Antibody variants against a KEOPS complex subunit

A beta sheet that mixes exposed hydrophobic side chains with charged ones poses a chemical problem: a binder must cover the greasy patches without leaving buried charges unpaired. The target here, a KEOPS complex subunit, presents such a surface, bordered by acidic loops.

Target sequence: MESVSTTLTINGSKSHVDALFAGISADDPDTFEAKIIENEDGFQLRILVVGENLTTVRNTVDDLLACLGAIESTLNSLE

Starting antibody Fv: VH: QITLKESGPTLVKPTQTLTLTCTFSGFPHEKKAAGYSWIRQPPGKALEWLASIFGEKNKFYNPSLKSRLTVTKDTSKNQVVLTMTNMDPVDTATYYCARLKFLYFAYWGQGTLVTVSS VL: DIQMTQSPSSLSTSVGDRVTITCRASQDISNLLAWYQQKPGKAPKLLIYDAKYLQSGVASRFSGSGSGTDFTFTISSLQPEDVATYFCQQDLTPPYTFGQGTKLEIK

Every structure and effect on binding described here comes from computation, not experiment. H: and L: mark the antibody's heavy and light chains, target residues have no prefix, and numbering is sequential along each chain. Each variant is made from the baseline, the best design so far, and only improvements are carried forward.

Is predicted binding preserved, improved, or reduced following H:Lys59 to Gln and H:Phe102 to Ile? Reduced. In the baseline, the H:Lys59 backbone hydrogen-bonds to Ser3, while H:Phe102 in CDR-H3 lies across two strands, Glu33 to Lys35 and Arg46 to Leu48. The variant cannot be placed reliably. Losing the broad ring is a plausible cause, but the two mutations are not separated.

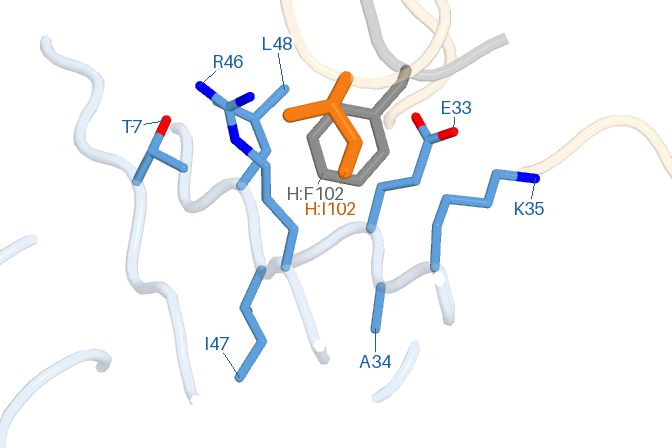
H:Phe102 to Ile, with the old side chain gray, the new one orange, and target residues including Glu33, Lys35 and Leu48 blue. These views use one predicted model apiece and draw its polar contacts as dashes; the description keeps to bonds found in a majority of the models.

Does the variant with H:Ala33 to Phe and L:Tyr53 to Thr outperform the baseline? Yes, it is predicted to bind better and becomes the baseline. In CDR-H1, alanine only grazes Asp30, whereas phenylalanine covers Asp30 through Glu33, Leu48 and Val50. L:Thr53 gives up tyrosine's contacts with Ile37 and Glu38, so the new hydrophobic packing may outweigh that loss.

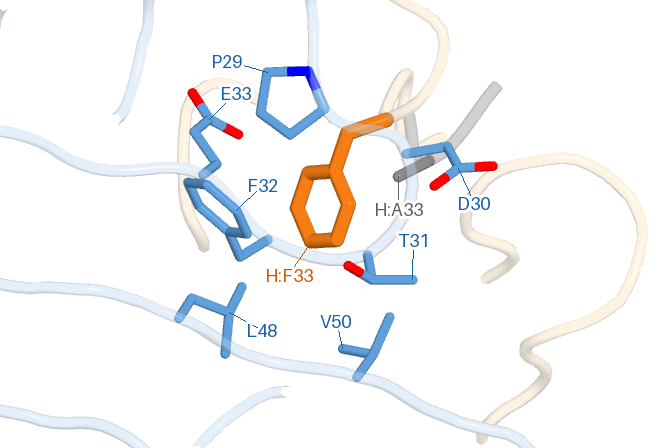
H:Ala33 to Phe beside Asp30, Phe32, Leu48 and Val50.

Would swapping the baseline for the L:Thr53 to Asn variant improve predicted binding? No, it is a lateral change. Neither small polar side chain keeps a steady hold on the target from this CDR-L2 position, and threonine stays.

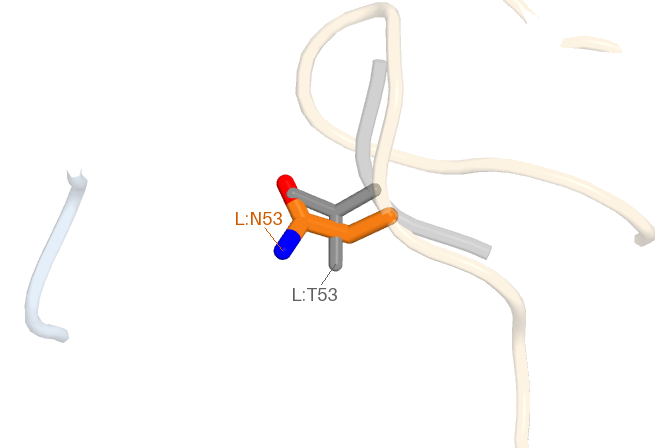
L:Thr53 to Asn, with no target residue near enough to draw.

Does H:Phe60 to His weaken binding? Yes, it is predicted to. This CDR-H2 phenylalanine rests against Ser3, Val4, Ser5 and Val50, and histidine keeps only Ser3 and Val50. The smaller, more polar ring probably covers the strand less well, although framework residue H:Lys66 gains contact with Glu2.

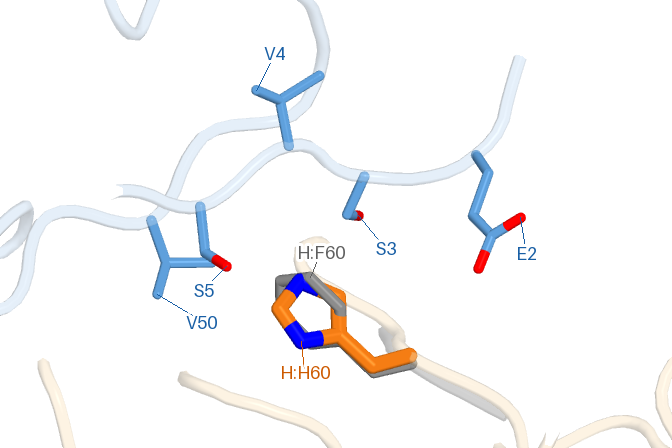
H:Phe60 to His near Ser3, Val4, Ser5 and Val50.

What is the verdict on H:Phe54 to Trp with H:Asn58 to Gln? Neutral, with computed binding about unchanged. Both CDR-H2 positions still touch Val50, but tryptophan loses Leu48 and glutamine loses the hydrogen bond to the Glu52 backbone. The larger pair seems tolerated without adding anything.

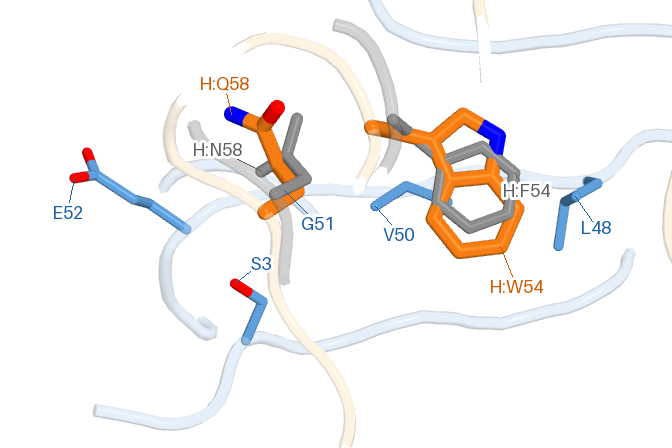
H:Phe54 to Trp and H:Asn58 to Gln near Leu48, Val50 and Glu52.

How would binding shift if the antibody took on L:Asn31 to Asp? It is predicted to strengthen, and the mutation is kept. Asparagine in CDR-L1 just brushes Ile37, while aspartate forms a salt bridge with Arg46. Adding charge at nearly constant size appears to outweigh the lost packing of L:Leu32 against Arg46 and H:Phe54 against Leu48.

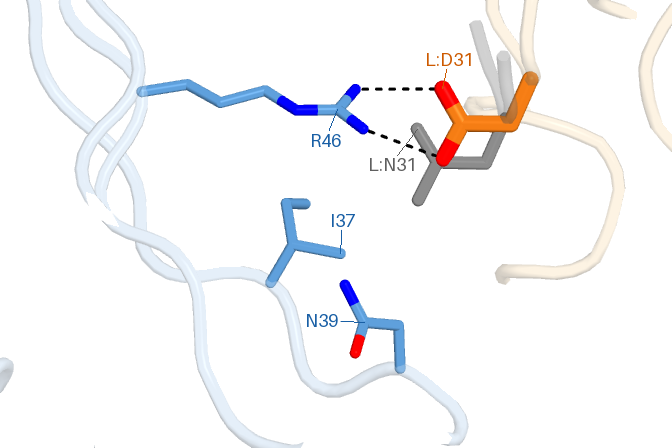
L:Asn31 to Asp beside Ile37, Asn39 and Arg46.

Is predicted binding preserved, improved, or reduced following H:Tyr104 to Glu and L:Asp50 to Glu? Preserved, so neither is kept. H:Glu104 in CDR-H3 forms a salt bridge to Lys35, which tyrosine only grazes, and L:Glu50 retains the bridges to Lys35 and Arg46 while reaching Ile37. Lys35 already has a partner, so another may only repay the cost of shedding water.

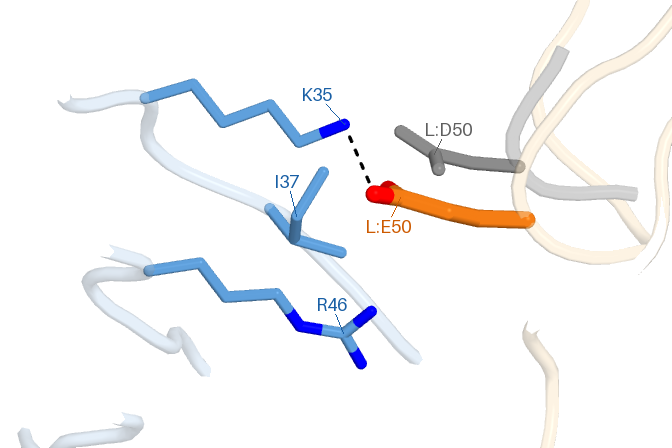
L:Asp50 to Glu beside Lys35, Ile37 and Arg46.

Does the variant with H:Phe33 to Arg and H:Phe102 to Met outperform the baseline? No, it is predicted to underperform by a wide margin. Both rings that meet Glu33 and Leu48 give way to flexible chains, one of them charged, and no dependable binding arrangement emerges. One or both rings probably anchor the interface.

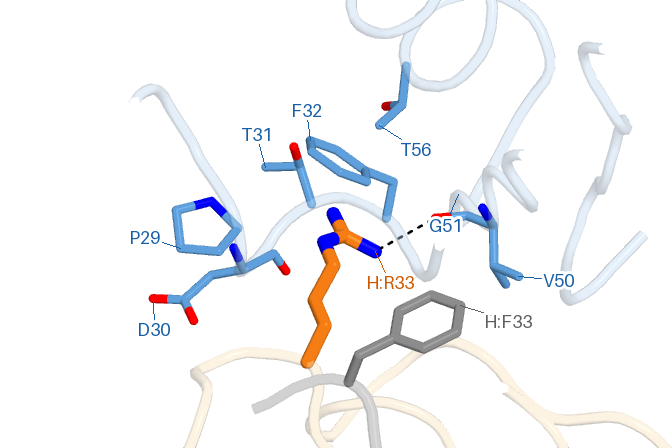
H:Phe33 to Arg near Asp30, Thr31, Phe32 and Val50.

Would swapping the baseline for the L:Asp50 to Ser variant improve predicted binding? No, it is a large setback. Aspartate in CDR-L2 bridges to both Lys35 and Arg46. Neutral serine hardly reaches either, and the antibody shifts on the target, suggesting that these salt bridges help set its orientation.

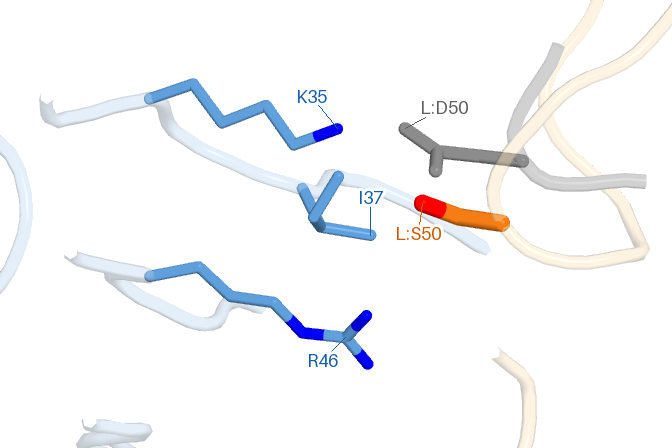
L:Asp50 to Ser beside Lys35, Ile37 and Arg46.

Does H:Phe102 to Met alone weaken binding? Yes, the predicted loss is large. Phenylalanine contacts Glu33, Ala34, Lys35, Arg46 and Leu48, while methionine leaves the antibody's placement uncertain. Hydrophobicity seems insufficient without a flat, rigid ring to span the strands.

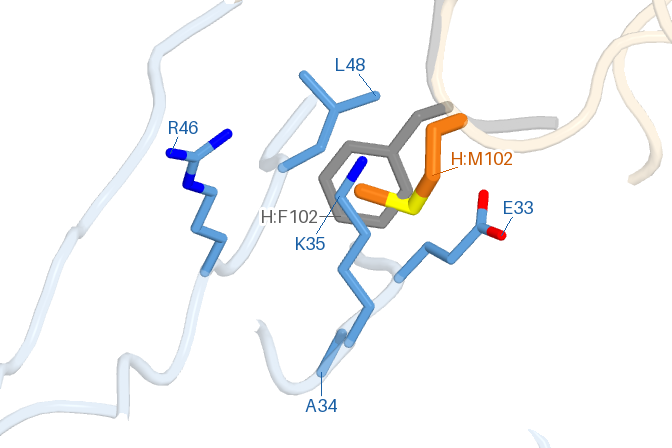
H:Phe102 to Met, overlaid on the baseline's pose, near Glu33, Lys35, Arg46 and Leu48.

What is the verdict on H:Phe33 to Val with H:Asn58 to His? Unfavorable, with weaker predicted binding. Valine reaches only Asp30 and Thr31, and neighboring H:Lys32 lets go of Asp28. Histidine touches more residues but loses the hydrogen bond to the Glu52 backbone. Valine is probably too short for Leu48 and Val50, though either mutation could contribute.

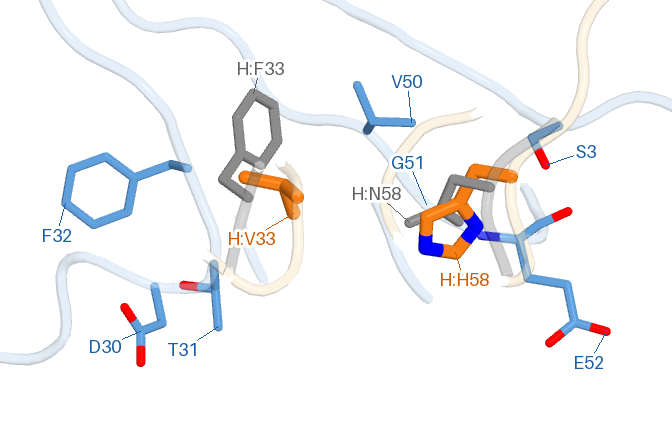
H:Phe33 to Val and H:Asn58 to His near Asp30, Thr31, Val50 and Glu52.

How would binding shift with L:Asp50 to Thr? It is expected to weaken greatly, and the modelled complex becomes unreliable. Like serine, threonine offers only a neutral hydroxyl where aspartate pairs with Lys35 and Arg46, so the missing charge is the likely cause.

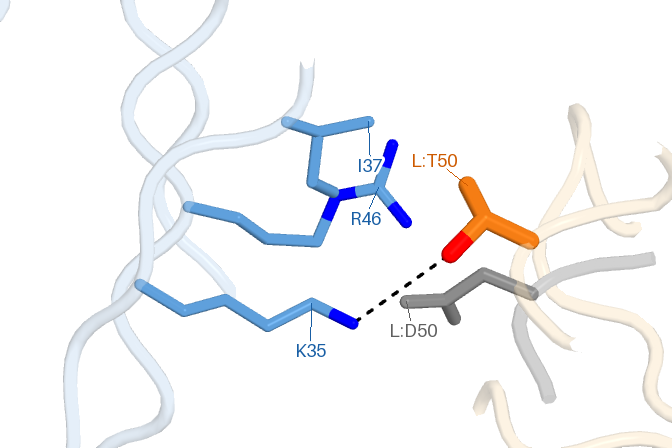
L:Asp50 to Thr beside Lys35, Ile37 and Arg46.

Is predicted binding preserved, improved, or reduced following H:Phe33 to Lys and H:Phe102 to Trp? Reduced. Lysine trades broad packing for a hydrogen bond to the Val50 backbone, and H:Lys32 again loses Asp28. Tryptophan keeps phenylalanine's contacts and adds Thr7 and Ile47. That makes lysine the likelier cause, but neither mutation is tested alone.

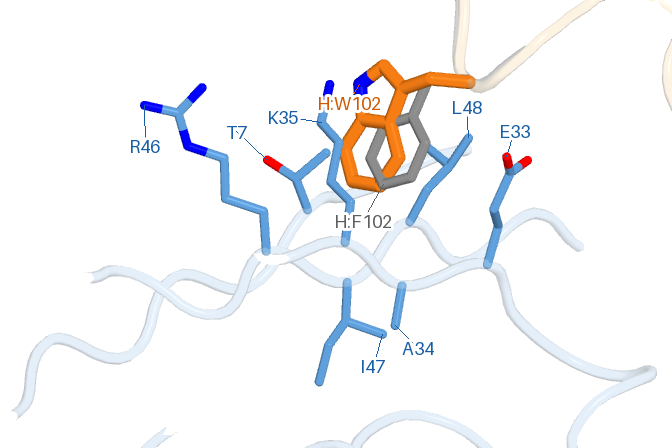
H:Phe102 to Trp near Thr7, Glu33, Lys35, Ile47 and Leu48.

Does the H:Lys31 to His variant outperform the baseline? No, it is predicted to underperform. Histidine in CDR-H1 hydrogen-bonds to Asp28, which lysine scarcely reaches, while H:Lys66 loses contact with Glu2. These contacts do not clearly explain the decline.

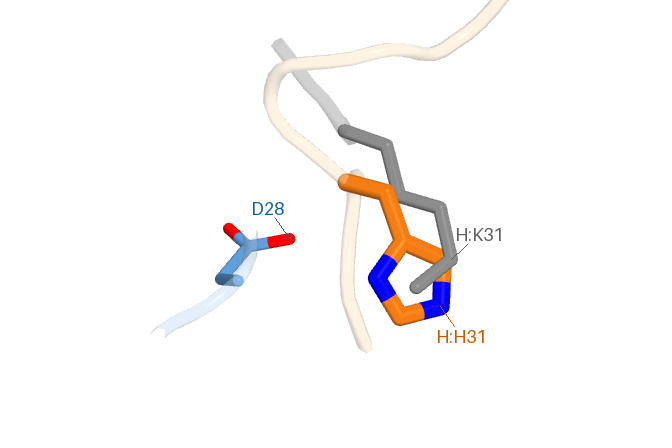
H:Lys31 to His beside Asp28.

Would swapping the current baseline for its L:Thr53 to Asn variant improve predicted binding? Yes, this time it is an improvement, and it is kept. Threonine makes no lasting contact and asparagine only brushes Ile37, which explains little. The same mutation is neutral before L:Asp31 is present, so its effect may depend on that background.

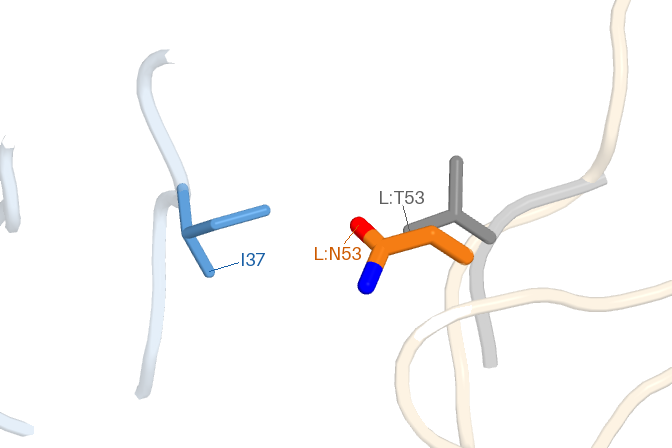
L:Thr53 to Asn near Ile37.

Does H:Phe60 to Leu with H:Phe102 to Tyr weaken binding? Yes, the predicted drop is large. Leucine keeps Ser3 but loses Val4 and Val50. Tyrosine retains its backbone hydrogen bond to Glu33 but loses Ala34 and Ile47, perhaps because the hydroxyl displaces the ring. Thinner packing at either position could be responsible.

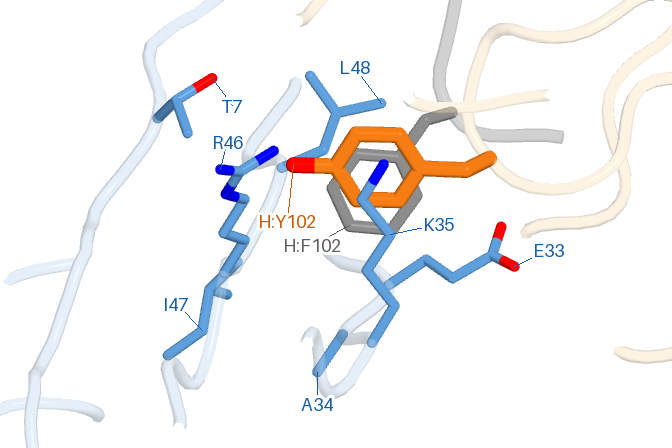
H:Phe102 to Tyr near Glu33, Ala34, Arg46 and Ile47.

What is the verdict on H:Phe54 to Tyr with L:Tyr96 to Leu? Favorable: predicted binding improves, and both are kept. H:Tyr54 rests on Leu48 and Val50 just as phenylalanine does, and neither side chain at the CDR-L3 position touches the target consistently. The contacts do not show why the pair helps.

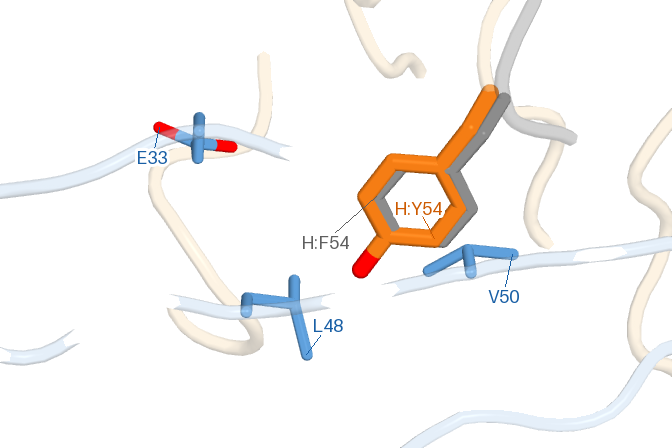
H:Phe54 to Tyr near Glu33, Leu48 and Val50.

How would binding shift if the antibody took on H:Lys101 to Phe and L:Asp50 to Ser? It is predicted to weaken. In CDR-H3, phenylalanine keeps lysine's contact with Lys35 and adds Glu33, but serine again forfeits both salt bridges. The extra packing apparently cannot replace them.

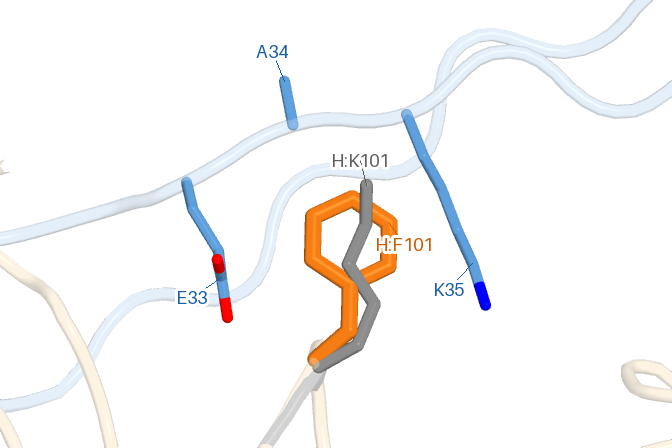
H:Lys101 to Phe beside Glu33, Ala34 and Lys35.

The best design overall carries H:Ala33 to Phe, H:Phe54 to Tyr, L:Asn31 to Asp, L:Tyr53 to Asn and L:Tyr96 to Leu. It is predicted to bind far better than the start, with a confidently modelled interface.

Final antibody Fv: VH: QITLKESGPTLVKPTQTLTLTCTFSGFPHEKKFAGYSWIRQPPGKALEWLASIYGEKNKFYNPSLKSRLTVTKDTSKNQVVLTMTNMDPVDTATYYCARLKFLYFAYWGQGTLVTVSS VL: DIQMTQSPSSLSTSVGDRVTITCRASQDISDLLAWYQQKPGKAPKLLIYDAKNLQSGVASRFSGSGSGTDFTFTISSLQPEDVATYFCQQDLTPPLTFGQGTKLEIK

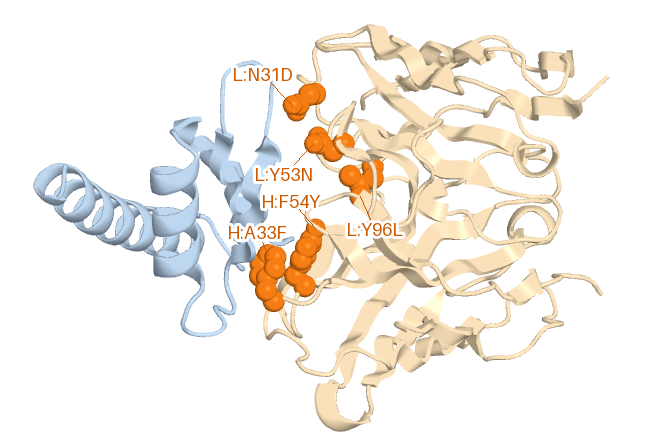
The final complex, with the target pale blue, the antibody pale orange, and side chains that differ from the start as orange spheres.

The predictions favor aromatic rings laid across this target's sheet: H:Phe102 spanning the strands that carry Lys35 and Arg46, H:Phe33 reaching from the Asp30 loop to Leu48 and Val50, and H:Phe60 over Ser3, Val4 and Val50. H:Tyr54 shares the Leu48 and Val50 patch. They also favor acidic side chains facing the basic pair, with L:Asp50 bridging to Lys35 and Arg46 and L:Asp31 giving Arg46 a second partner.

The clearest things to avoid are small neutral replacements for L:Asp50 and nonaromatic ones for H:Phe102. Variants with smaller side chains in place of H:Phe60, or short or positively charged ones in place of H:Phe33, are also predicted to bind less well, though most carry a second mutation. An added hydrogen bond or salt bridge does not by itself guarantee a predicted gain.